The target is the carrier domain of enterobactin synthase component B from Shigella flexneri.

Target sequence: APIPASKAALREVILPLLDESDEPFDDDNLIDYGLDSVRMMALAARWRKVHGDIDFVMLAKNPTIDAWWKLLSREV

Starting nanobody, numbered sequentially rather than by an antibody scheme: EVQLVESGGGLVQPGRSLTLSCAASGFTFSGLILGWYRQAPGKQRELVAAIVDERTDYADSVKGRFTISRDNAKNSIYLQMNSLRPEDTALYYCAAFSLRTKLQYWGQGTQVTVSS

Folding the sequences together gives this model.
Amino acid sequence: APIPASKAALREVILPLLDESDEPFDDDNLIDYGLDSVRMMALAARWRKVHGDIDFVMLAKNPTIDAWWKLLSREV
Amino acid sequence: EVQLVESGGGLVQPGRSLTLSCAASGFTFSGLILGWYRQAPGKQRELVAAIVDERTDYADSVKGRFTISRDNAKNSIYLQMNSLRPEDTALYYCAAFSLRTKLQYWGQGTQVTVSS
Repeated sequence: APIPASKAALREVILPLLDESDEPFDDDNLIDYGLDSVRMMALAARWRKVHGDIDFVMLAKNPTIDAWWKLLSREV
Repeated sequence: EVQLVESGGGLVQPGRSLTLSCAASGFTFSGLILGWYRQAPGKQRELVAAIVDERTDYADSVKGRFTISRDNAKNSIYLQMNSLRPEDTALYYCAAFSLRTKLQYWGQGTQVTVSS
């Protein structure tokens, strides 16, 4: 699977992984919305195929849509 | 007191194997993301392998050669390193991360040197 092409596409990847019916704002902590370690590591592994420096520590530092889009939108 | 202690490093010839061990004290691994990182001279620290529950992740450069495993009863993780190459030479760190509390625990590292 490719990395999301937009922040909106990123949101669509993340929303099914959450436990809450309400959608987070782009700066909300995804852990508070039910994102767990197993799913975060799976996302990190998938995205590391394109951005080789991504790991679960990097994602866990700021687990928000905003922060993750900043990481994913970098030039390869 | 929370500690991670690595062991098993050493000097080894290319093509040989080593097993690294990491024992934790002062906490249990339940729910934590556990991993091995390495840092070669002049390079940034990089992920080698990680494990949480049953999911594993490996750097592309080590896939098929390295295997991470966990023994919850011994509160330990291991890195089996096969077909070692000079490029694997690095200081190897054991790490544990709590997603819930954002706490990070790192060992002091164990040196692996692969040379003729």

Every structure and outcome here is a computer prediction, and nothing has been measured in a lab.

## Phe29Ile and Arg55Leu

How is predicted binding affected by Phe29Ile and Arg55Leu in the nanobody?

Positively. In CDR2, Leu55 lies against the same target residues as the arginine it replaces: Val38, Met41 and Ala42. This helical patch is nonpolar, so leucine plausibly suits it better than a charged side chain. Position 29 in CDR1 has no consistent target contact before or after, though its contribution cannot be ruled out. This mutant becomes the parent sequence for further changes.

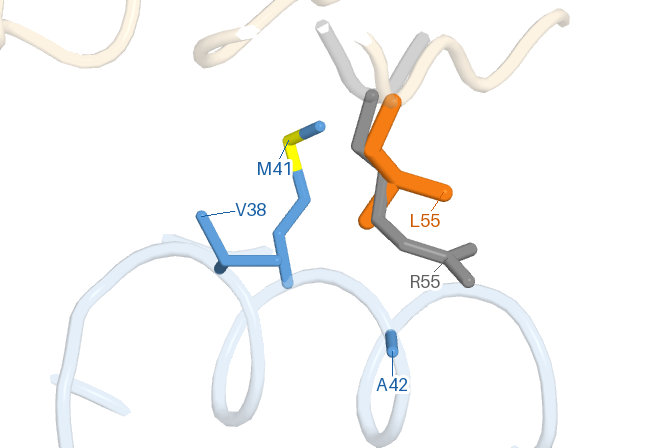
Arg55Leu is shown with the old side chain in gray, the new one in orange, and target Val38, Met41 and Ala42 in blue. Throughout, dashed lines are the polar contacts of just the one model drawn; the text goes by what most predictions agree on, which may be fewer bonds.

## Leu55Ala and Leu99Arg

With Leu55Ala and Leu99Arg, would the binder be expected to hold the target more firmly?

No, far less firmly, and no reliable pose emerges. Alanine shortens the side chain covering target Val38, Met41 and Ala42. In CDR3, arginine brings a charge to where Leu99 nestles among target Ile31, Asp36, Ser37, Met40 and Phe56. Either change could spoil the nonpolar packing, and neither is kept.

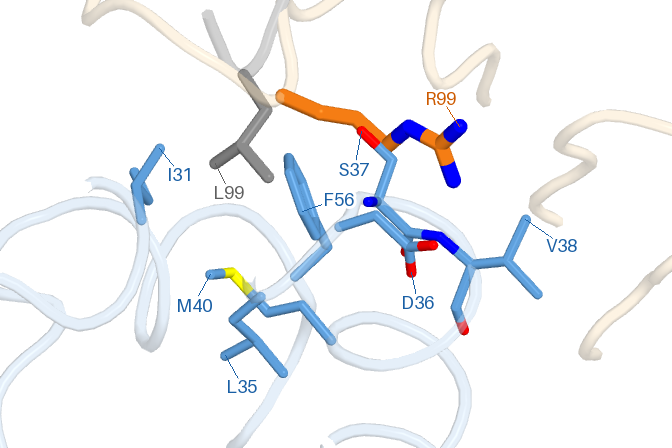
Leu99Arg is overlaid on the parent's pose, near target Ile31, Asp36, Met40 and Phe56.

## Leu99Phe

Is predicted binding lost with Leu99Phe?

Yes, it declines. Phe99 still meets target Ile31, Asp36, Ser37 and Met40, but exchanges Phe56 for Leu35. Elsewhere, binder Tyr37 and Ala50 pick up target Phe56, and Tyr37 also reaches target Val57. The added contacts bring no net benefit, perhaps because a rigid ring fits this site less well than leucine. Leu99 stays.

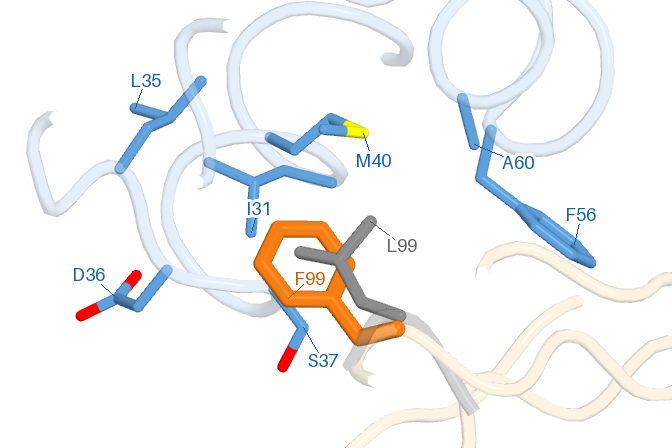
Leu99Phe is shown among target Ile31, Leu35, Met40 and Phe56.

## Asp57Tyr and Leu99Tyr

What is the expected effect of Asp57Tyr and Leu99Tyr?

They are expected to diminish binding, and the nanobody docks differently. In CDR2, Asp57 touches target Ala45 and forms a salt bridge with target Arg48, whereas the uncharged Tyr57 rests on target Met41. Tyr99 leaves the leucine's site altogether for target Ala42 and Arg46. The missing charge, the added bulk or both may displace the binder. The parent sequence stands.

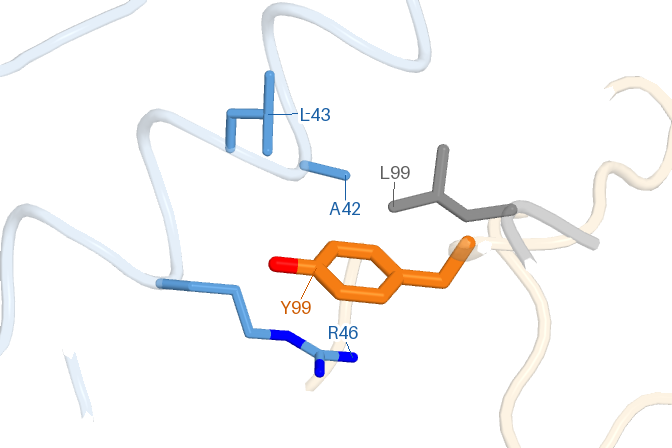
Leu99Tyr is shown near target Ala42, Leu43 and Arg46, with the old binder overlaid on the new pose.

## Ile33Ser and Leu55Val

How do Ile33Ser and Leu55Val affect modelled binding?

Very negatively, leaving the binder's placement uncertain. In the parent sequence, Ile33 of CDR1 leans on target Ser37 and Phe56, while Leu55 covers target Val38, Met41 and Ala42. Both replacements are smaller and serine is polar, so lost hydrophobic contact is a likely cause. Both changes are dropped.

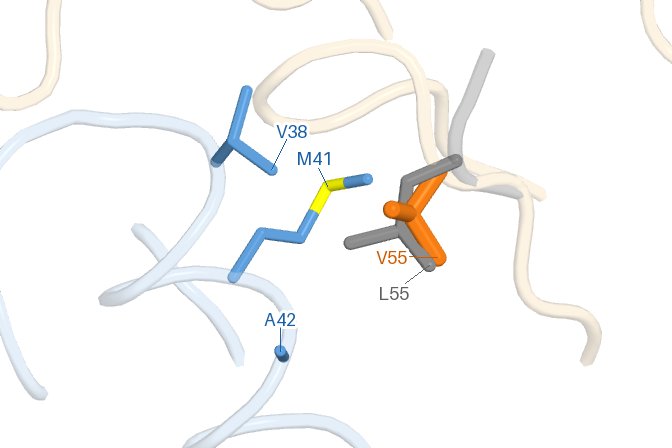
Leu55Val is overlaid on the parent's pose, beside target Val38, Met41 and Ala42.

## Asp57Ile

Would Asp57Ile give a firmer predicted hold on the target?

No, a weaker one, in a different pose. Ile57 touches target Met41, giving up the aspartate's contact with target Ala45 and its salt bridge to Arg48. Since this change comes alone, it suggests that the charge pair helps orient the nanobody in a way that nonpolar contact does not replace. Asp57 is retained.

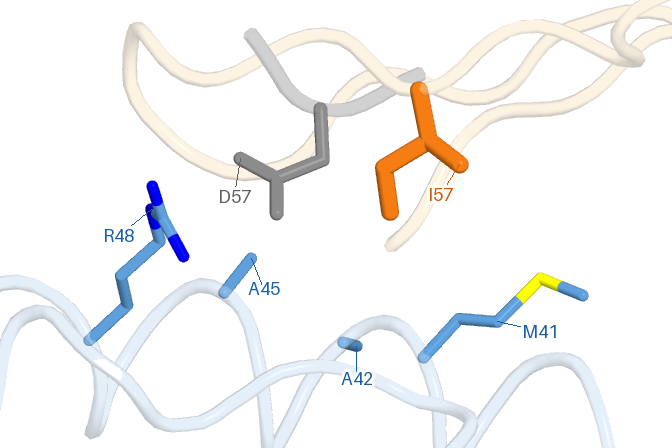
Asp57Ile is shown with target Met41, Ala42, Ala45 and Arg48.

## Ile33Lys, Asp57Asn and Leu99Trp

Is computed binding lost with Ile33Lys, Asp57Asn and Leu99Trp?

Yes, it falls sharply, and the complex cannot be modelled with confidence. Lysine puts a charge where Ile33 meets target Phe56, asparagine removes the charge that pairs with target Arg48, and tryptophan may crowd the site around target Ile31 and Met40. Their effects cannot be separated, and none is carried forward.

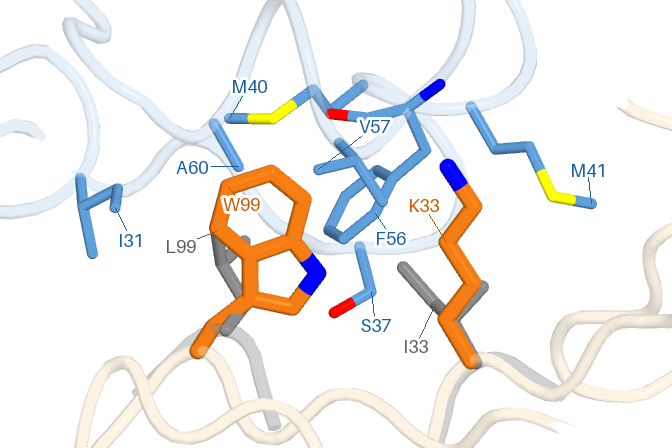
Leu99Trp and Ile33Lys are overlaid on the parent's pose, near target Ile31, Ser37, Met40 and Phe56.

## Asp53Ile, Leu55Asp and Leu99Thr

What are Asp53Ile, Leu55Asp and Leu99Thr expected to do to binding?

They are expected to diminish it greatly, with no dependable pose to inspect. In the parent sequence, Asp53 and Leu55 both touch target Val38. Isoleucine seems compatible with that neighbour, but aspartate at 55 would face a nonpolar patch, and threonine at 99 offers less hydrophobic surface to target Ile31 and Met40. These are only possible causes, and the whole set is discarded.

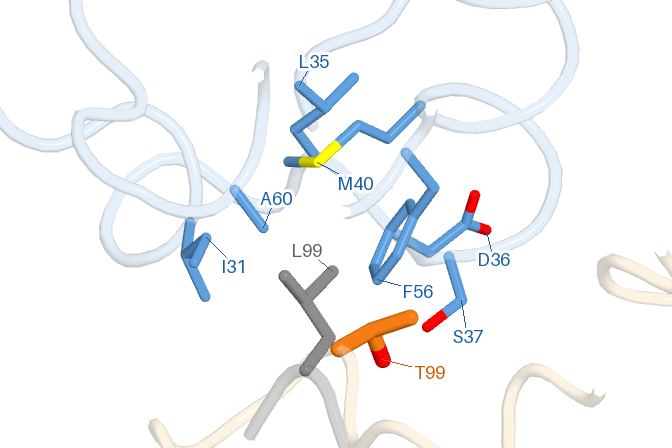
Leu99Thr is overlaid on the parent's pose, among target Ile31, Ser37, Met40 and Phe56.

## Val52Thr

How does predicted binding respond to Val52Thr?

Negatively. Val52 in CDR2 sits against target Val38 and Met41, while threonine keeps only Met41. Binder Glu54 also takes over from Asp53 in touching target Val38. Threonine has nearly the shape of valine, with a hydroxyl in place of a methyl, so the result points to a preference for nonpolar chemistry here. Val52 stays.

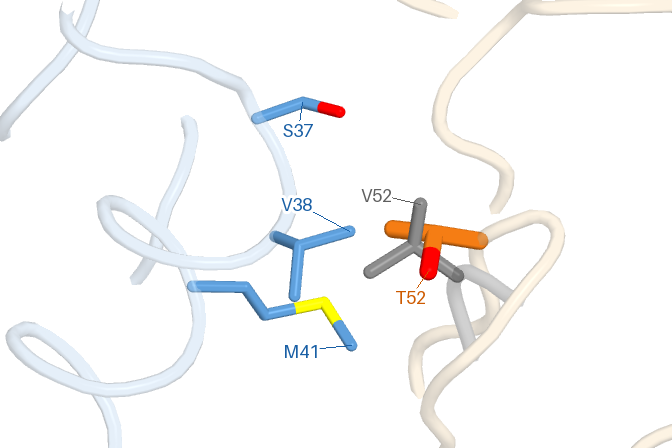
Val52Thr is shown beside target Ser37, Val38 and Met41.

## Val52Tyr and Phe97Val

Would the modelled grip be firmer with Val52Tyr and Phe97Val?

No, it is much weaker, and no convincing arrangement is found. Tyrosine may be too large for the space Val52 occupies against target Val38 and Met41. In CDR3, valine removes the ring with which Phe97 meets target Phe56. Crowding, a gap or both could be responsible, and the parent sequence is unchanged.

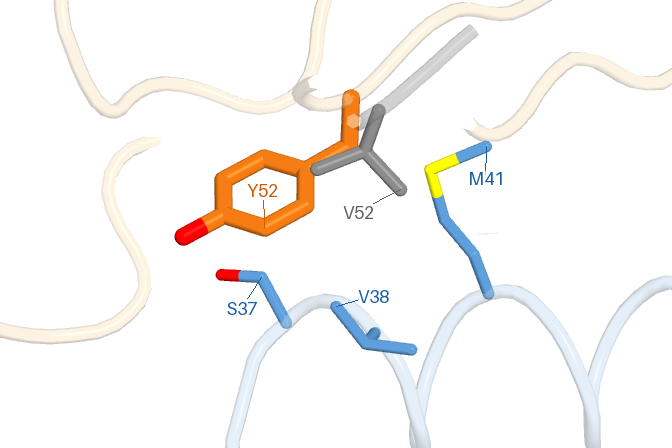
Val52Tyr is shown with target Ser37, Val38 and Met41.

## Leu55Ala, Leu99Arg and Gln104Glu

Is predicted binding lost with Leu55Ala, Leu99Arg and Gln104Glu?

Yes, it declines, and the pose shifts. Ala55 retains only target Met41, and Arg99 merely grazes target Asn29, Ile31, Ser37 and Ala60. Other contacts rearrange, with binder Tyr37 losing its hydrogen bond to target Asp55. However, where Gln104 in CDR3 only brushes target Val57, Glu104 forms a salt bridge with target Lys61.

The mutant is not kept, but it fares less badly than Leu55Ala and Leu99Arg alone. That comparison suggests an acid at 104 is useful.

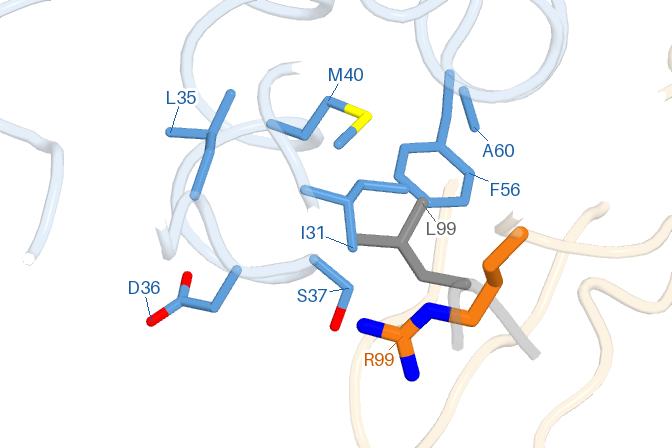
Leu99Arg is shown with target Ile31, Ser37, Met40 and Ala60.

## Ala50Lys and Phe97Ser

What effect on binding is expected from Ala50Lys and Phe97Ser?

A large decrease is expected, and the pose becomes unreliable. Ala50 in CDR2 just reaches target Met41, so a long, charged lysine may be hard to accommodate there. Serine at 97 takes away the aromatic contact with target Phe56. Either could explain the loss, and neither is adopted.

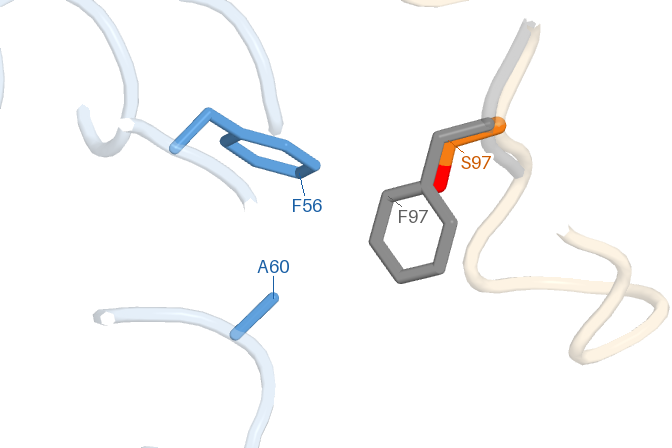
Phe97Ser is overlaid on the parent's pose, beside target Phe56 and Ala60.

## Ile33Tyr

How is computed binding affected by Ile33Tyr?

Positively. Tyr33 keeps the isoleucine's contact with target Phe56 and trades target Ser37 for Met41, while binder Leu99 gains target Ala60. The broad ring plausibly spans the methionine and phenylalanine better than isoleucine can, and both make good partners for an aromatic side chain. Tyr33 joins the parent sequence.

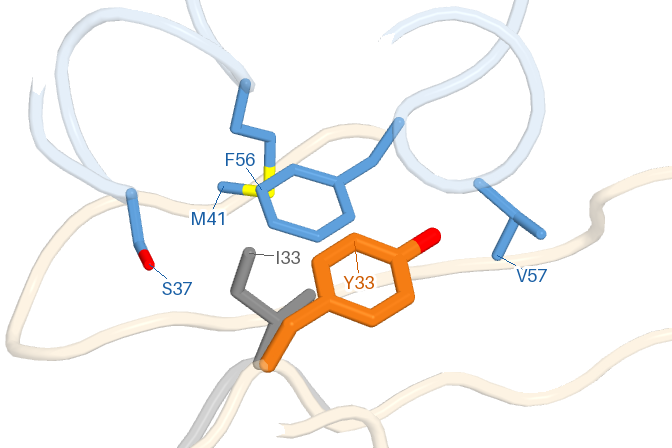
Ile33Tyr is shown among target Ser37, Met41, Phe56 and Val57.

## Leu99Met

With Leu99Met, is the binder predicted to hold on more firmly?

No, about as firmly as before. Met99 keeps target Ile31, Asp36, Ser37 and Met40 but lets go of Phe56 and Ala60. Binder Lys102 gains contact with target Ile31 and a salt bridge to target Asp32, and binder Trp106 reaches target Val57. Meanwhile, binder Leu55 and Asp57 lose some packing. Flexible, nonpolar methionine seems an even exchange, and the parent sequence keeps leucine.

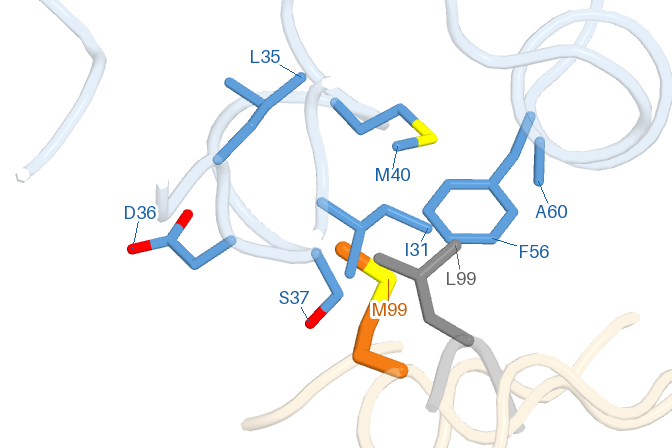
Leu99Met is shown among target Ile31, Asp36, Ser37 and Met40.

## Tyr33Trp and Leu55Trp

Is modelled binding lost with Tyr33Trp and Leu55Trp?

Yes, it weakens. Trp33 stays on target Phe56 but exchanges Met41 for Val57, and Trp55 keeps only target Val38, so neither covers target Met41 any longer. Binder Asp57 loses target Ala45, and binder Tyr58 loses its backbone hydrogen bond to target Arg48. One or both bulky rings may push CDR2 off the helix. Neither is kept.

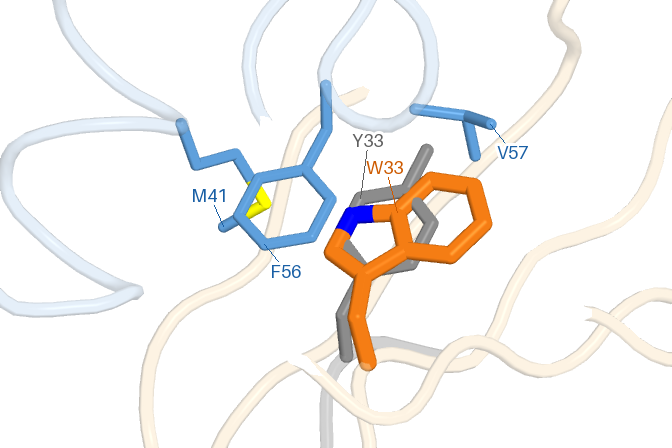
Tyr33Trp is shown beside target Met41, Phe56 and Val57.

## Asp53Met

In short, what is the expected effect of Asp53Met?

It is expected to have essentially none. Either side chain touches target Val38. Binder Asp60 gains a salt bridge with target Lys49, while binder Leu55 slips off target Val38. Tolerance of such different residues suggests that position 53 lies at the rim of the interface. Asp53 remains.

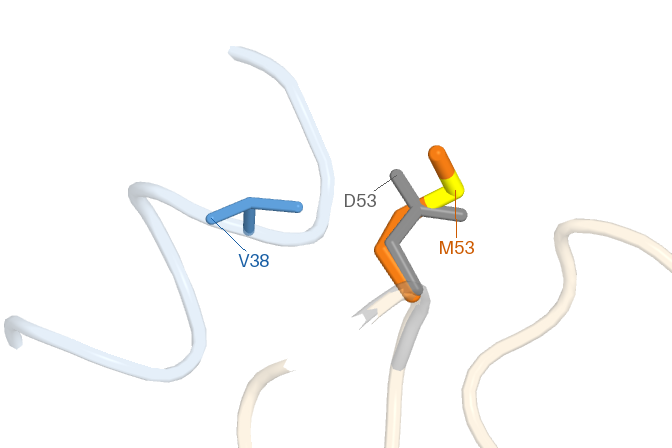
Asp53Met is shown next to target Val38.

## Leu32Asn, Leu99Met and Gln104Asp

How is predicted binding affected by Leu32Asn, Leu99Met and Gln104Asp?

Very positively. Where Gln104 only skims target Val57, Asp104 settles against target Val57 and Lys61 and forms a salt bridge with the lysine. In CDR1, Leu32 has no consistent contact, whereas Asn32 lightly touches target Ser37, and neighbouring Gly31 gains a backbone hydrogen bond to that serine. Met99 sits against target Ile31, Asp36, Ser37 and Met40, again without Phe56 or Ala60. Binder Tyr33 adds target Val57 and binder Ala50 adds target Met41, while binder Asp53 leaves target Val38.

Leu99Met alone makes little difference, and the salt bridge echoes that of Gln104Glu, but the gain cannot be assigned to any single change. All three enter the parent sequence.

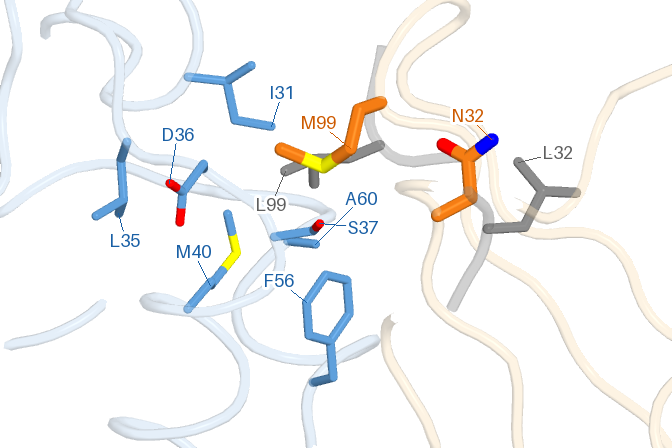
Leu99Met and Leu32Asn are shown with target Ile31, Asp36, Ser37 and Met40.

## Phe97Gly

Would Phe97Gly be expected to tighten the binder's hold?

No, the predicted hold is far weaker, with no trustworthy pose. In the parent sequence, Phe97 lies among target Ile31, Phe56, Ala60 and Lys61. Glycine removes the entire side chain and may also loosen CDR3. As the only change, it marks this ring as a likely anchor, and Phe97 stays.

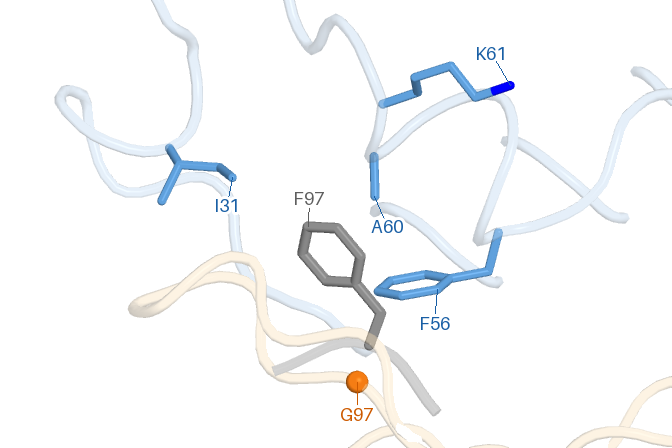
Phe97Gly is shown among target Ile31, Phe56, Ala60 and Lys61.

## The resulting design

Which design comes out best overall?

It is the one carrying Phe29Ile, Leu32Asn, Ile33Tyr, Arg55Leu, Leu99Met and Gln104Asp. Its interface is confidently modelled, and it is predicted to bind far better than the starting nanobody.

Final sequence: EVQLVESGGGLVQPGRSLTLSCAASGFTISGNYLGWYRQAPGKQRELVAAIVDELTDYADSVKGRFTISRDNAKNSIYLQMNSLRPEDTALYYCAAFSMRTKLDYWGQGTQVTVSS

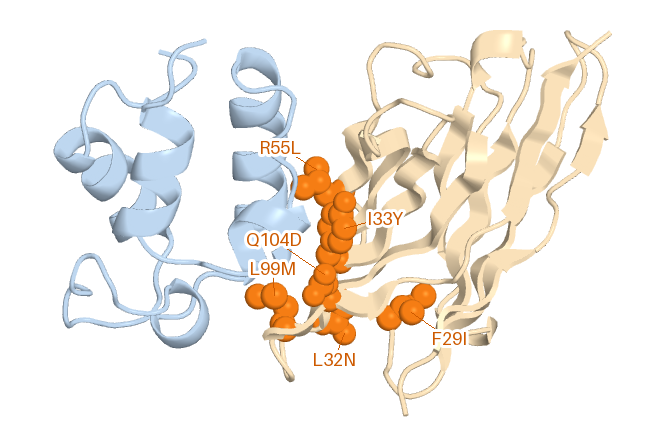
The whole final complex is shown with the target in pale blue, the binder in pale orange and the side chains that differ from the start as orange spheres.

What does this target want from a binder?

The predictions favor a closely fitted nonpolar core. Aromatic rings suit binder position 97, where phenylalanine meets target Ile31, Phe56 and Ala60, and position 33, where tyrosine spans target Met41, Phe56 and Val57. Aliphatic Val52 and Leu55 on the binder cover the helix around target Met41. Leucine or methionine at 99 suits the site by target Ile31 and Met40.

Around that core, they favor complementary charges: binder Asp57 against target Arg48, and probably an acid at 104 against target Lys61. The final model also pairs binder Lys102 with target Asp32, and has hydrogen bonds from binder Gly31, Tyr37 and Tyr58 to target Ser37, Asp55 and Arg48, respectively, though no mutant changes these binder residues.

The predictions argue against removing the ring at 97, making 52 polar, replacing the acid at 57 with a hydrophobic residue, or putting phenylalanine at 99. Less certainly, because the changes come in combinations, they also disfavor charges, small side chains or tryptophan at binder positions 33, 55 and 99.